The binder covers a mostly helical surface of a DUF2508 family protein from Eubacteriales, where exposed hydrophobic side chains lie among charged and polar ones. It is a 63-residue minibinder that lays two helices against this surface. All structures and binding outcomes described here come from computational prediction, not from measurement.

Target sequence: MNRLAIVEYLSNKIKYTEDQKELIKAIDEAKEEMERAAHYFEQVSTPELVDYAIYMDQAAKSRFVYLLKEAKEKGIKVDNSFKQYQEDIV

Starting binder sequence: MSELERELIEILRSNRRIIARYGRIAFANADIDDPEAIERIRRKLRELAEMAKAQKEAMEELL

The two are predicted to dock like this:
């Protein structure tokens, strides 16, 4: 079961509108983008690539924080989404 | 502490790591005898610090 299938399964178990489900998915995608940017930042060491990696990271963080603010305004409890994703593998 | 709080705290820690690593790499590659190069690095560090502060303030509204 891939990550998108797990997110869709969990979203369907929680009573959200389709717009709210899309917001939850977007938050999860923004978190993935932050994780990718952090990984890339650790891989680069030339000044130009470090500068690029900083822009990647700042964009992902800005989107993540914005989307969380929208979720709070809509009364969505995003903690359940994070908790379910973190249950893994041996 | 909730998983959301843990994630937001990690963003703050990440911002500090990024600023520190940028500074180390930027100063290591700069001509220390070129004041404009040094000032560009200092301006960038101030900008990064201000962005981190703005994110911290935005995240405090979420907590």
């Amino acid at each position: 079961m891939n990550r998108l299938a797990i997110v869709e399964y969990l979203s369907n178990k929680i009573k959200y509108t389709e717009d709210q489900k899309e917001l939850i998915k977007a938050i999860d995608e923004a978190k993935e983008e932050m994780e990718r940017a952090a990984h890339y930042f650790e891989q680069v060491s030339t000044p130009e690539l470090v500068d690029y990696a900083i822009y990647m990271d700042q964009a992902a963080k800005s989107r993540f924080v914005y989307l969380l603010k929208e979720a709070k305004e809509k009364g969505i409890k995003v903690d359940n989404s994070f908790k379910q994703y973190q249950e893994d593998i041996v | 502490m909730s998983e959301l709080e843990r994630e937001l705290i990690e963003i703050l820690r990440s911002n500090r790591r990024i600023i520190a690593r940028y500074g180390r790499i930027a100063f290591a590659n700069a001509d220390i005898d070129d004041p404009e190069a040094i000032e560009r690095i200092r301006r960038k560090l101030r900008e990064l610090a201000e962005m981190a502060k703005a994110q911290k303030e935005a995240m405090e509204e979420l907590l």

Each candidate is made from, and compared with, the working design, meaning the best sequence so far.

## Candidate 1: K44R and M59Y

In the binder's second helix, Lys44 forms a salt bridge with target Asp51, and Met59 rests on target Val65. Substituted together, they give a candidate that scores below the working design. Arg44 keeps the bridge and adds target Tyr55, while Tyr59 still meets Val65. The contacts do not explain the decline, and this pair alone cannot assign it to either substitution.

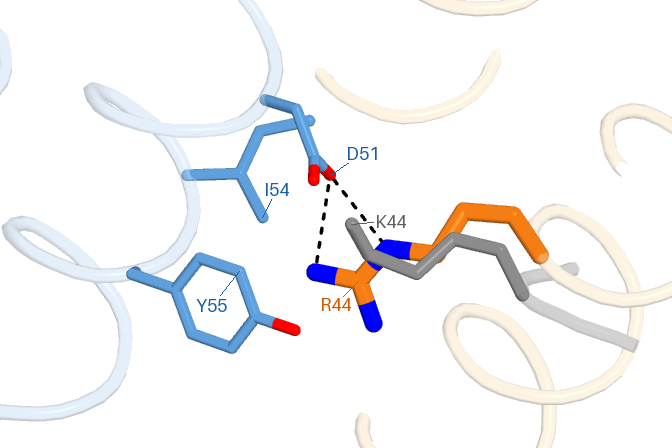
K44R near target Asp51, Ile54 and Tyr55, with the old side chain gray, the new one orange and target residues blue. Here and below, any dashes link polar atoms that lie close in one sampled model; the text follows the consensus of the predictions, so the two can differ.

## Candidate 2: E7F

Glu7, in the binder's first helix, lies against target Lys31. Phenylalanine here is predicted to be harmless but no improvement, so glutamate stays. The ring touches target Lys31, Met34, Phe64 and Phe82; perhaps the extra packing only offsets the loss of a negative charge beside the lysine.

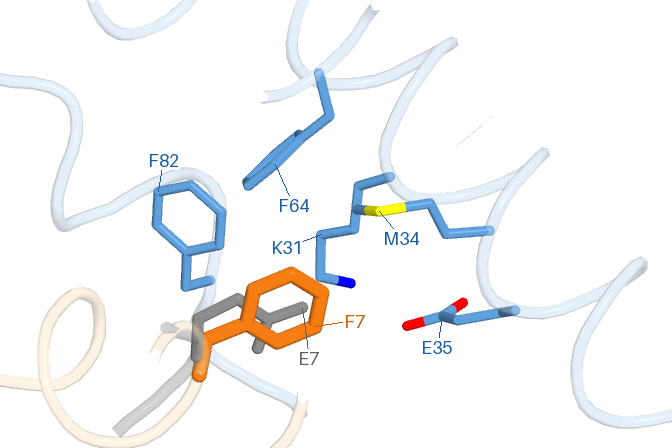
E7F with target Lys31, Met34, Phe64 and Phe82.

## Candidate 3: L4D

Binder Leu4 contacts target Leu68 and Val78 and makes a backbone hydrogen bond to Asp79. With aspartate, the candidate scores about level and is set aside. Asp4 loses Val78 but gains a salt bridge to target Lys31, a benefit that repulsion from nearby Asp79 may cancel.

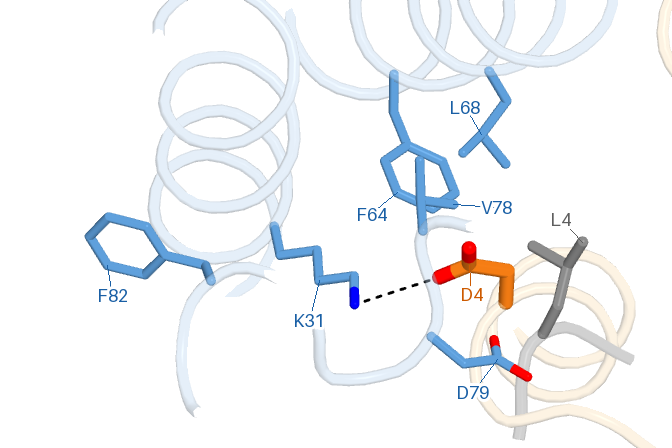
L4D with target Lys31, Leu68, Val78 and Asp79.

## Candidate 4: R21K

Arg21, in the binder's first helix, leans on target Phe41 and hydrogen bonds to the backbone of Phe41 and Val44. Lysine makes little predicted difference and is not adopted. It preserves these contacts and also bonds to the backbone of target Glu42, suggesting that either long, positive donor can serve.

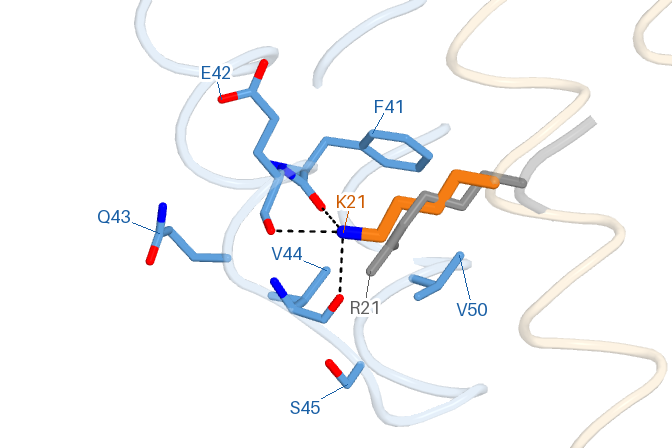
R21K with target Phe41, Glu42 and Val44.

## Candidate 5: I11A

Ile11 extends from the binder's first helix to target Met34, Lys61 and Phe64. Shortening it to alanine is predicted to be harmful. Of those partners Ala11 retains only Lys61, and its single methyl group probably buries too little surface.

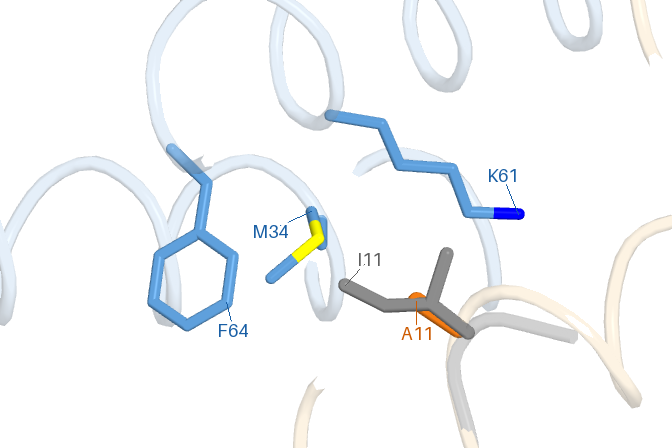
I11A with target Met34, Lys61 and Phe64.

## Candidate 6: R21H

Histidine replaces binder Arg21, the donor to the target backbone at Phe41 and Val44. The result scores below the working design. His21 still touches Phe41 but makes neither hydrogen bond. Unlike lysine, it is short and usually neutral, so it likely cannot engage those carbonyls.

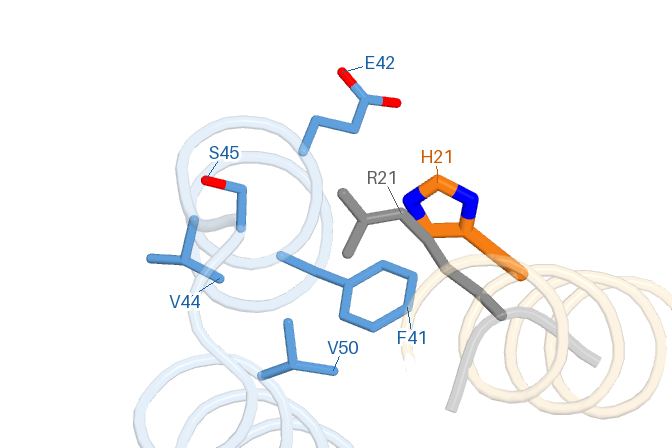
R21H with target Phe41, Glu42 and Val44.

## Candidate 7: I19L

Binder Ile19, in the first helix, has no lasting contact with the target. The prediction is essentially unchanged with leucine, and isoleucine remains. Leu19 also stays off the interface, consistent with a neutral exchange of similar side chains.

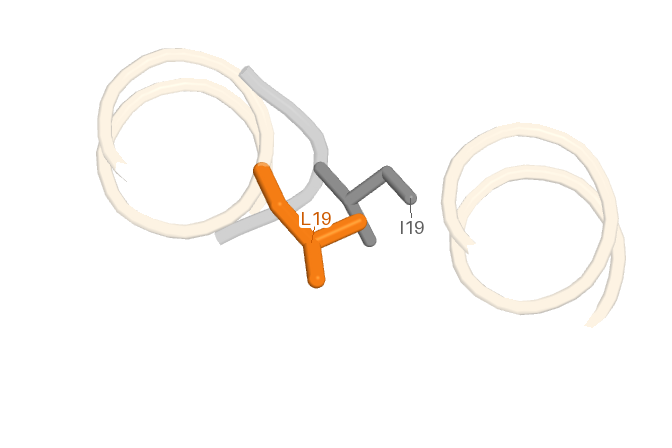
I19L, with no target residue near enough to draw.

## Candidate 8: R17H

Arg17, on the same binder helix, also lacks a regular target partner. The histidine variant scores above the working design and replaces it. His17 lies against target Glu42 and hydrogen bonds to it, plausibly because a compact ring is easier to hold in place than a flexible arginine. Elsewhere, binder Gln55 loses its hydrogen bond to target Gln58.

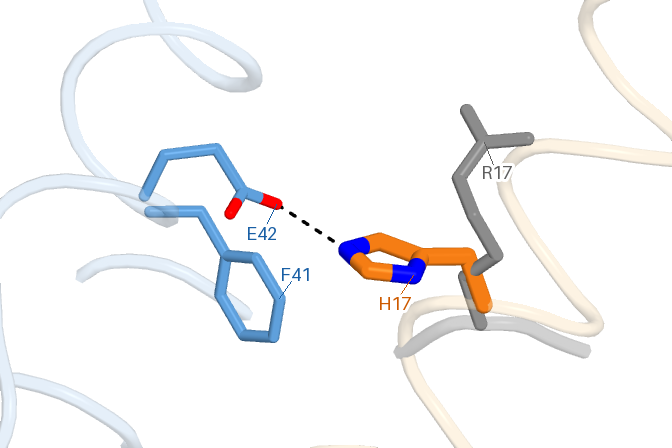
R17H with target Phe41 and Glu42.

## Candidate 9: Q55P

Gln55 sits within the binder's second helix, against target Lys61. With proline there, the candidate scores far below the working design. Pro55 touches target Val65 instead, and binder Ile25, Leu48 and Met59 lose their respective contacts with target Val50, Ile54 and Val65. Proline lacks the amide hydrogen that a helix needs, so a distorted backbone may account for these scattered losses.

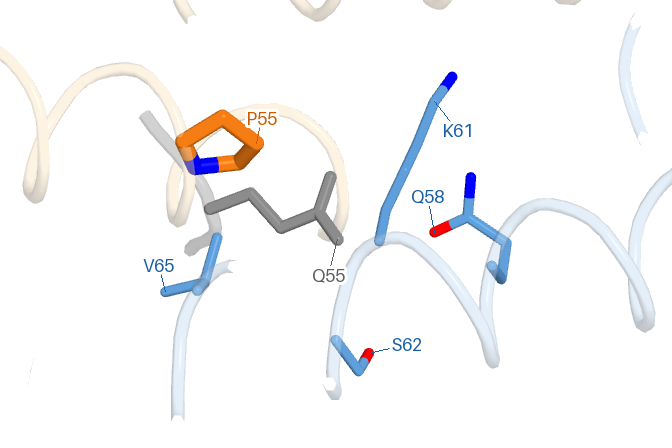
Q55P with target Gln58, Lys61 and Val65.

## Candidate 10: I25V

Late in the first helix, binder Ile25 meets target Val50. Trimming it to valine is predicted to be harmful. Val25 keeps that contact and adds target Pro47, so the contacts offer no clear explanation. Valine's smaller volume or lower helix propensity may matter.

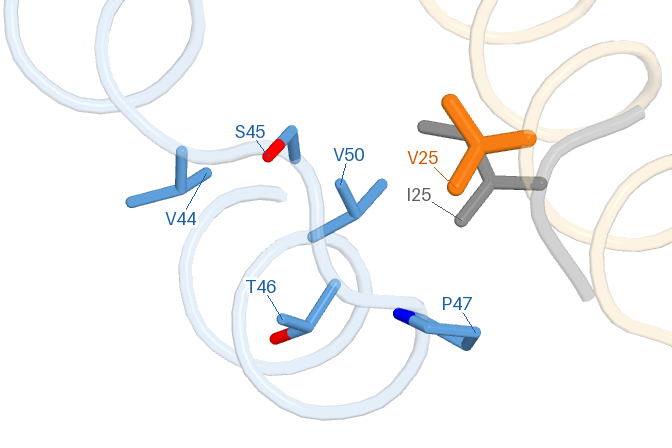
I25V with target Ser45, Pro47 and Val50.

## Candidate 11: I32P and M51V

Ile32 lies in the binder's loop without a consistent target contact, while Met51, in its second helix, touches target Gln58. The pair of substitutions is predicted to be helpful, and both carry forward. Pro32 remains off the interface, and Val51 still meets Gln58. Proline might stiffen the loop, but the contributions cannot be separated.

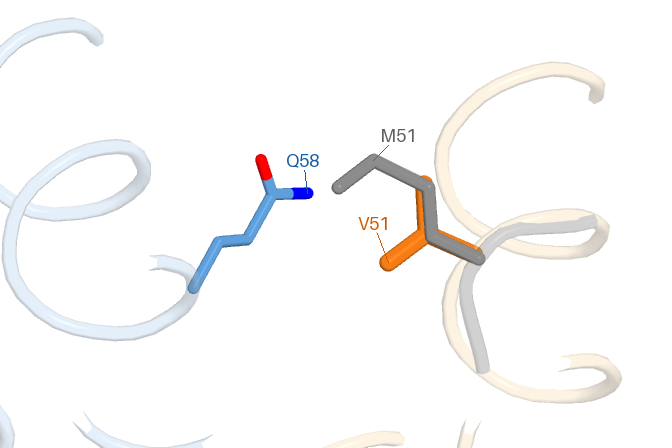
M51V with target Gln58.

## Candidate 12: I11M

Methionine replaces binder Ile11, which contacts target Met34, Lys61 and Phe64. This candidate scores above the working design and takes its place. Met11 keeps Lys61 and trades the other two for target Val65. Binder Met59 gains target Leu68, while binder Glu61 loses its salt bridge to target Lys69. Taken with the alanine result, this suggests that the site needs hydrophobic bulk and accommodates a flexible, unbranched chain well.

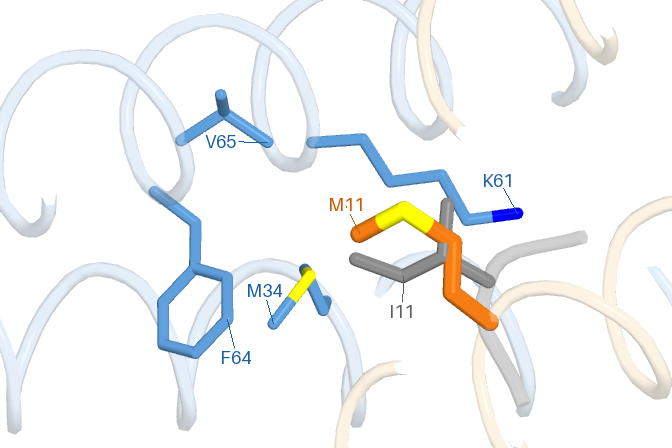
I11M with target Met34, Lys61, Phe64 and Val65.

## Candidate 13: K44R

Binder Lys44, paired with target Asp51, now becomes arginine on its own. The candidate scores on a par with the working design, which keeps lysine. The salt bridge survives, so either positive residue seems adequate. This points to M59Y as the liability in the first candidate, although the surrounding sequence has since changed.

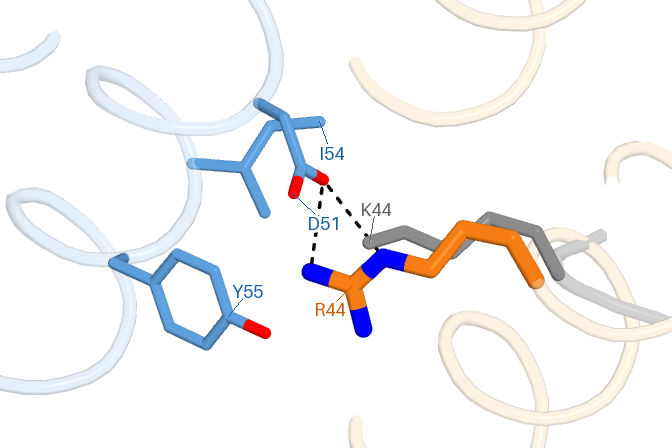
K44R with target Asp51, Ile54 and Tyr55.

## Candidate 14: R16K

Arg16, in the binder's first helix, does not steadily engage the target. Lysine is predicted to be harmless, with no gain to carry forward. It finds no target partner either, and presumably just preserves the surface charge.

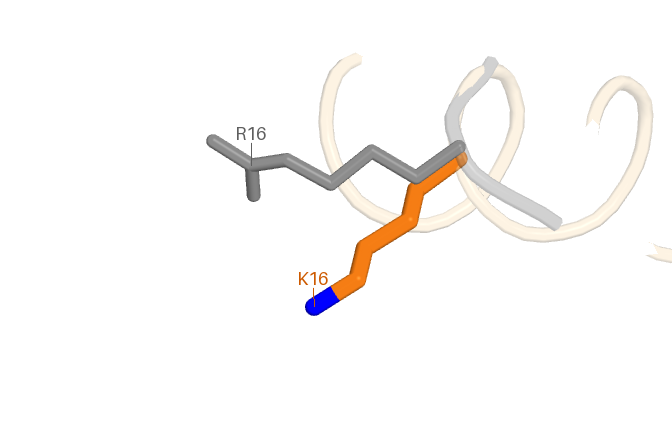
R16K, with no target residue near enough to draw.

## Candidate 15: N29H

At the far end of the first helix, binder Asn29 rests against target Pro47. Histidine scores about the same, so asparagine stays. His29 makes the same contact, suggesting some tolerance at this edge of the interface.

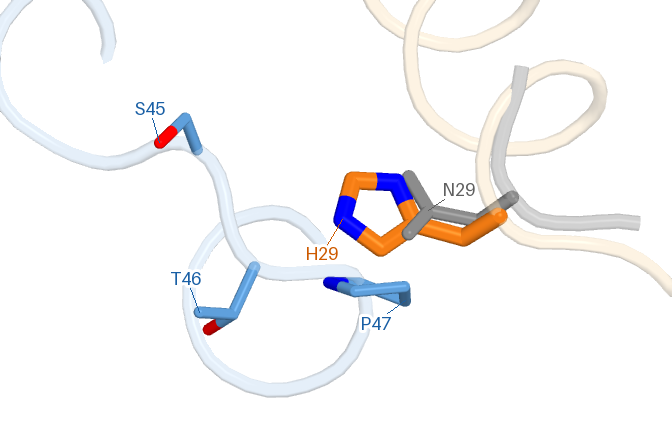
N29H with target Ser45, Thr46 and Pro47.

## Candidate 16: N29H and E61A

The substitution of binder Asn29, beside target Pro47, is now combined with alanine at binder Glu61, which has a backbone hydrogen bond to target Lys72. Together they are predicted to be neutral, and neither is kept. Both contacts persist, probably because the bond does not need the glutamate side chain.

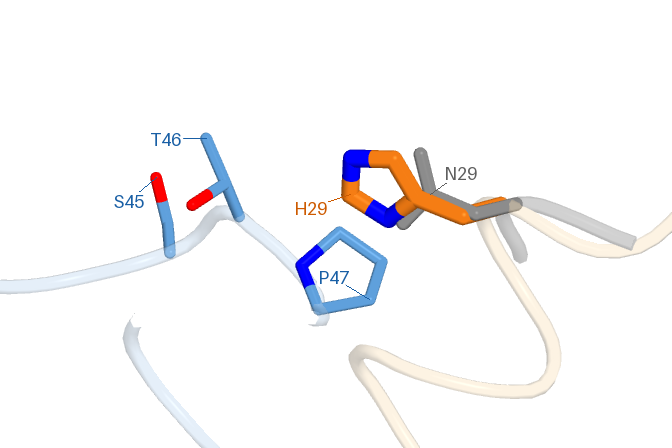
N29H, from the paired substitution, with target Ser45, Thr46 and Pro47.

## The final design

Candidate 12 is the best overall, carrying I11M, R17H, I32P and M51V. It scores far above the starting design, and its interface is predicted with confidence.

Final binder sequence: MSELERELIEMLRSNRHIIARYGRIAFANADPDDPEAIERIRRKLRELAEVAKAQKEAMEELL

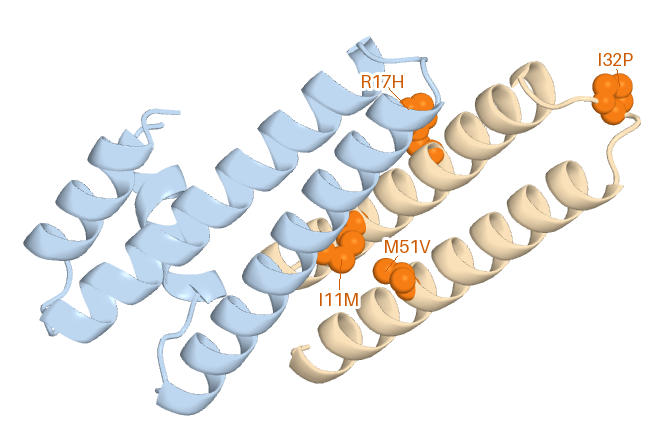
The final complex, with the target pale blue, the binder pale orange and the substituted side chains as orange spheres.

## What this target wants

In the binder's first helix, the predictions favor a sizeable hydrophobic residue at position 11, preferably methionine, against target Lys61 and Val65. They also favor histidine at 17 for target Glu42, arginine or lysine at 21 for the target backbone at Phe41 and Val44, and isoleucine over valine at 25. Binder Ser14 and Asn15 hydrogen bond to target Lys61, and binder Ile18, Tyr22 and Leu48 gather around target Ile54, though these positions are untested.

In the second helix, either lysine or arginine at 44 pairs with target Asp51, while binder Met59 and Leu62 cover the patch around target Val65 and Leu68. Valine at 51 is favored jointly with proline at loop position 32.

The predictions argue against alanine at 11, histidine at 21, probably tyrosine at 59, and above all proline within the helix at 55. Added contacts alone, as with phenylalanine at 7, do not assure stronger predicted binding.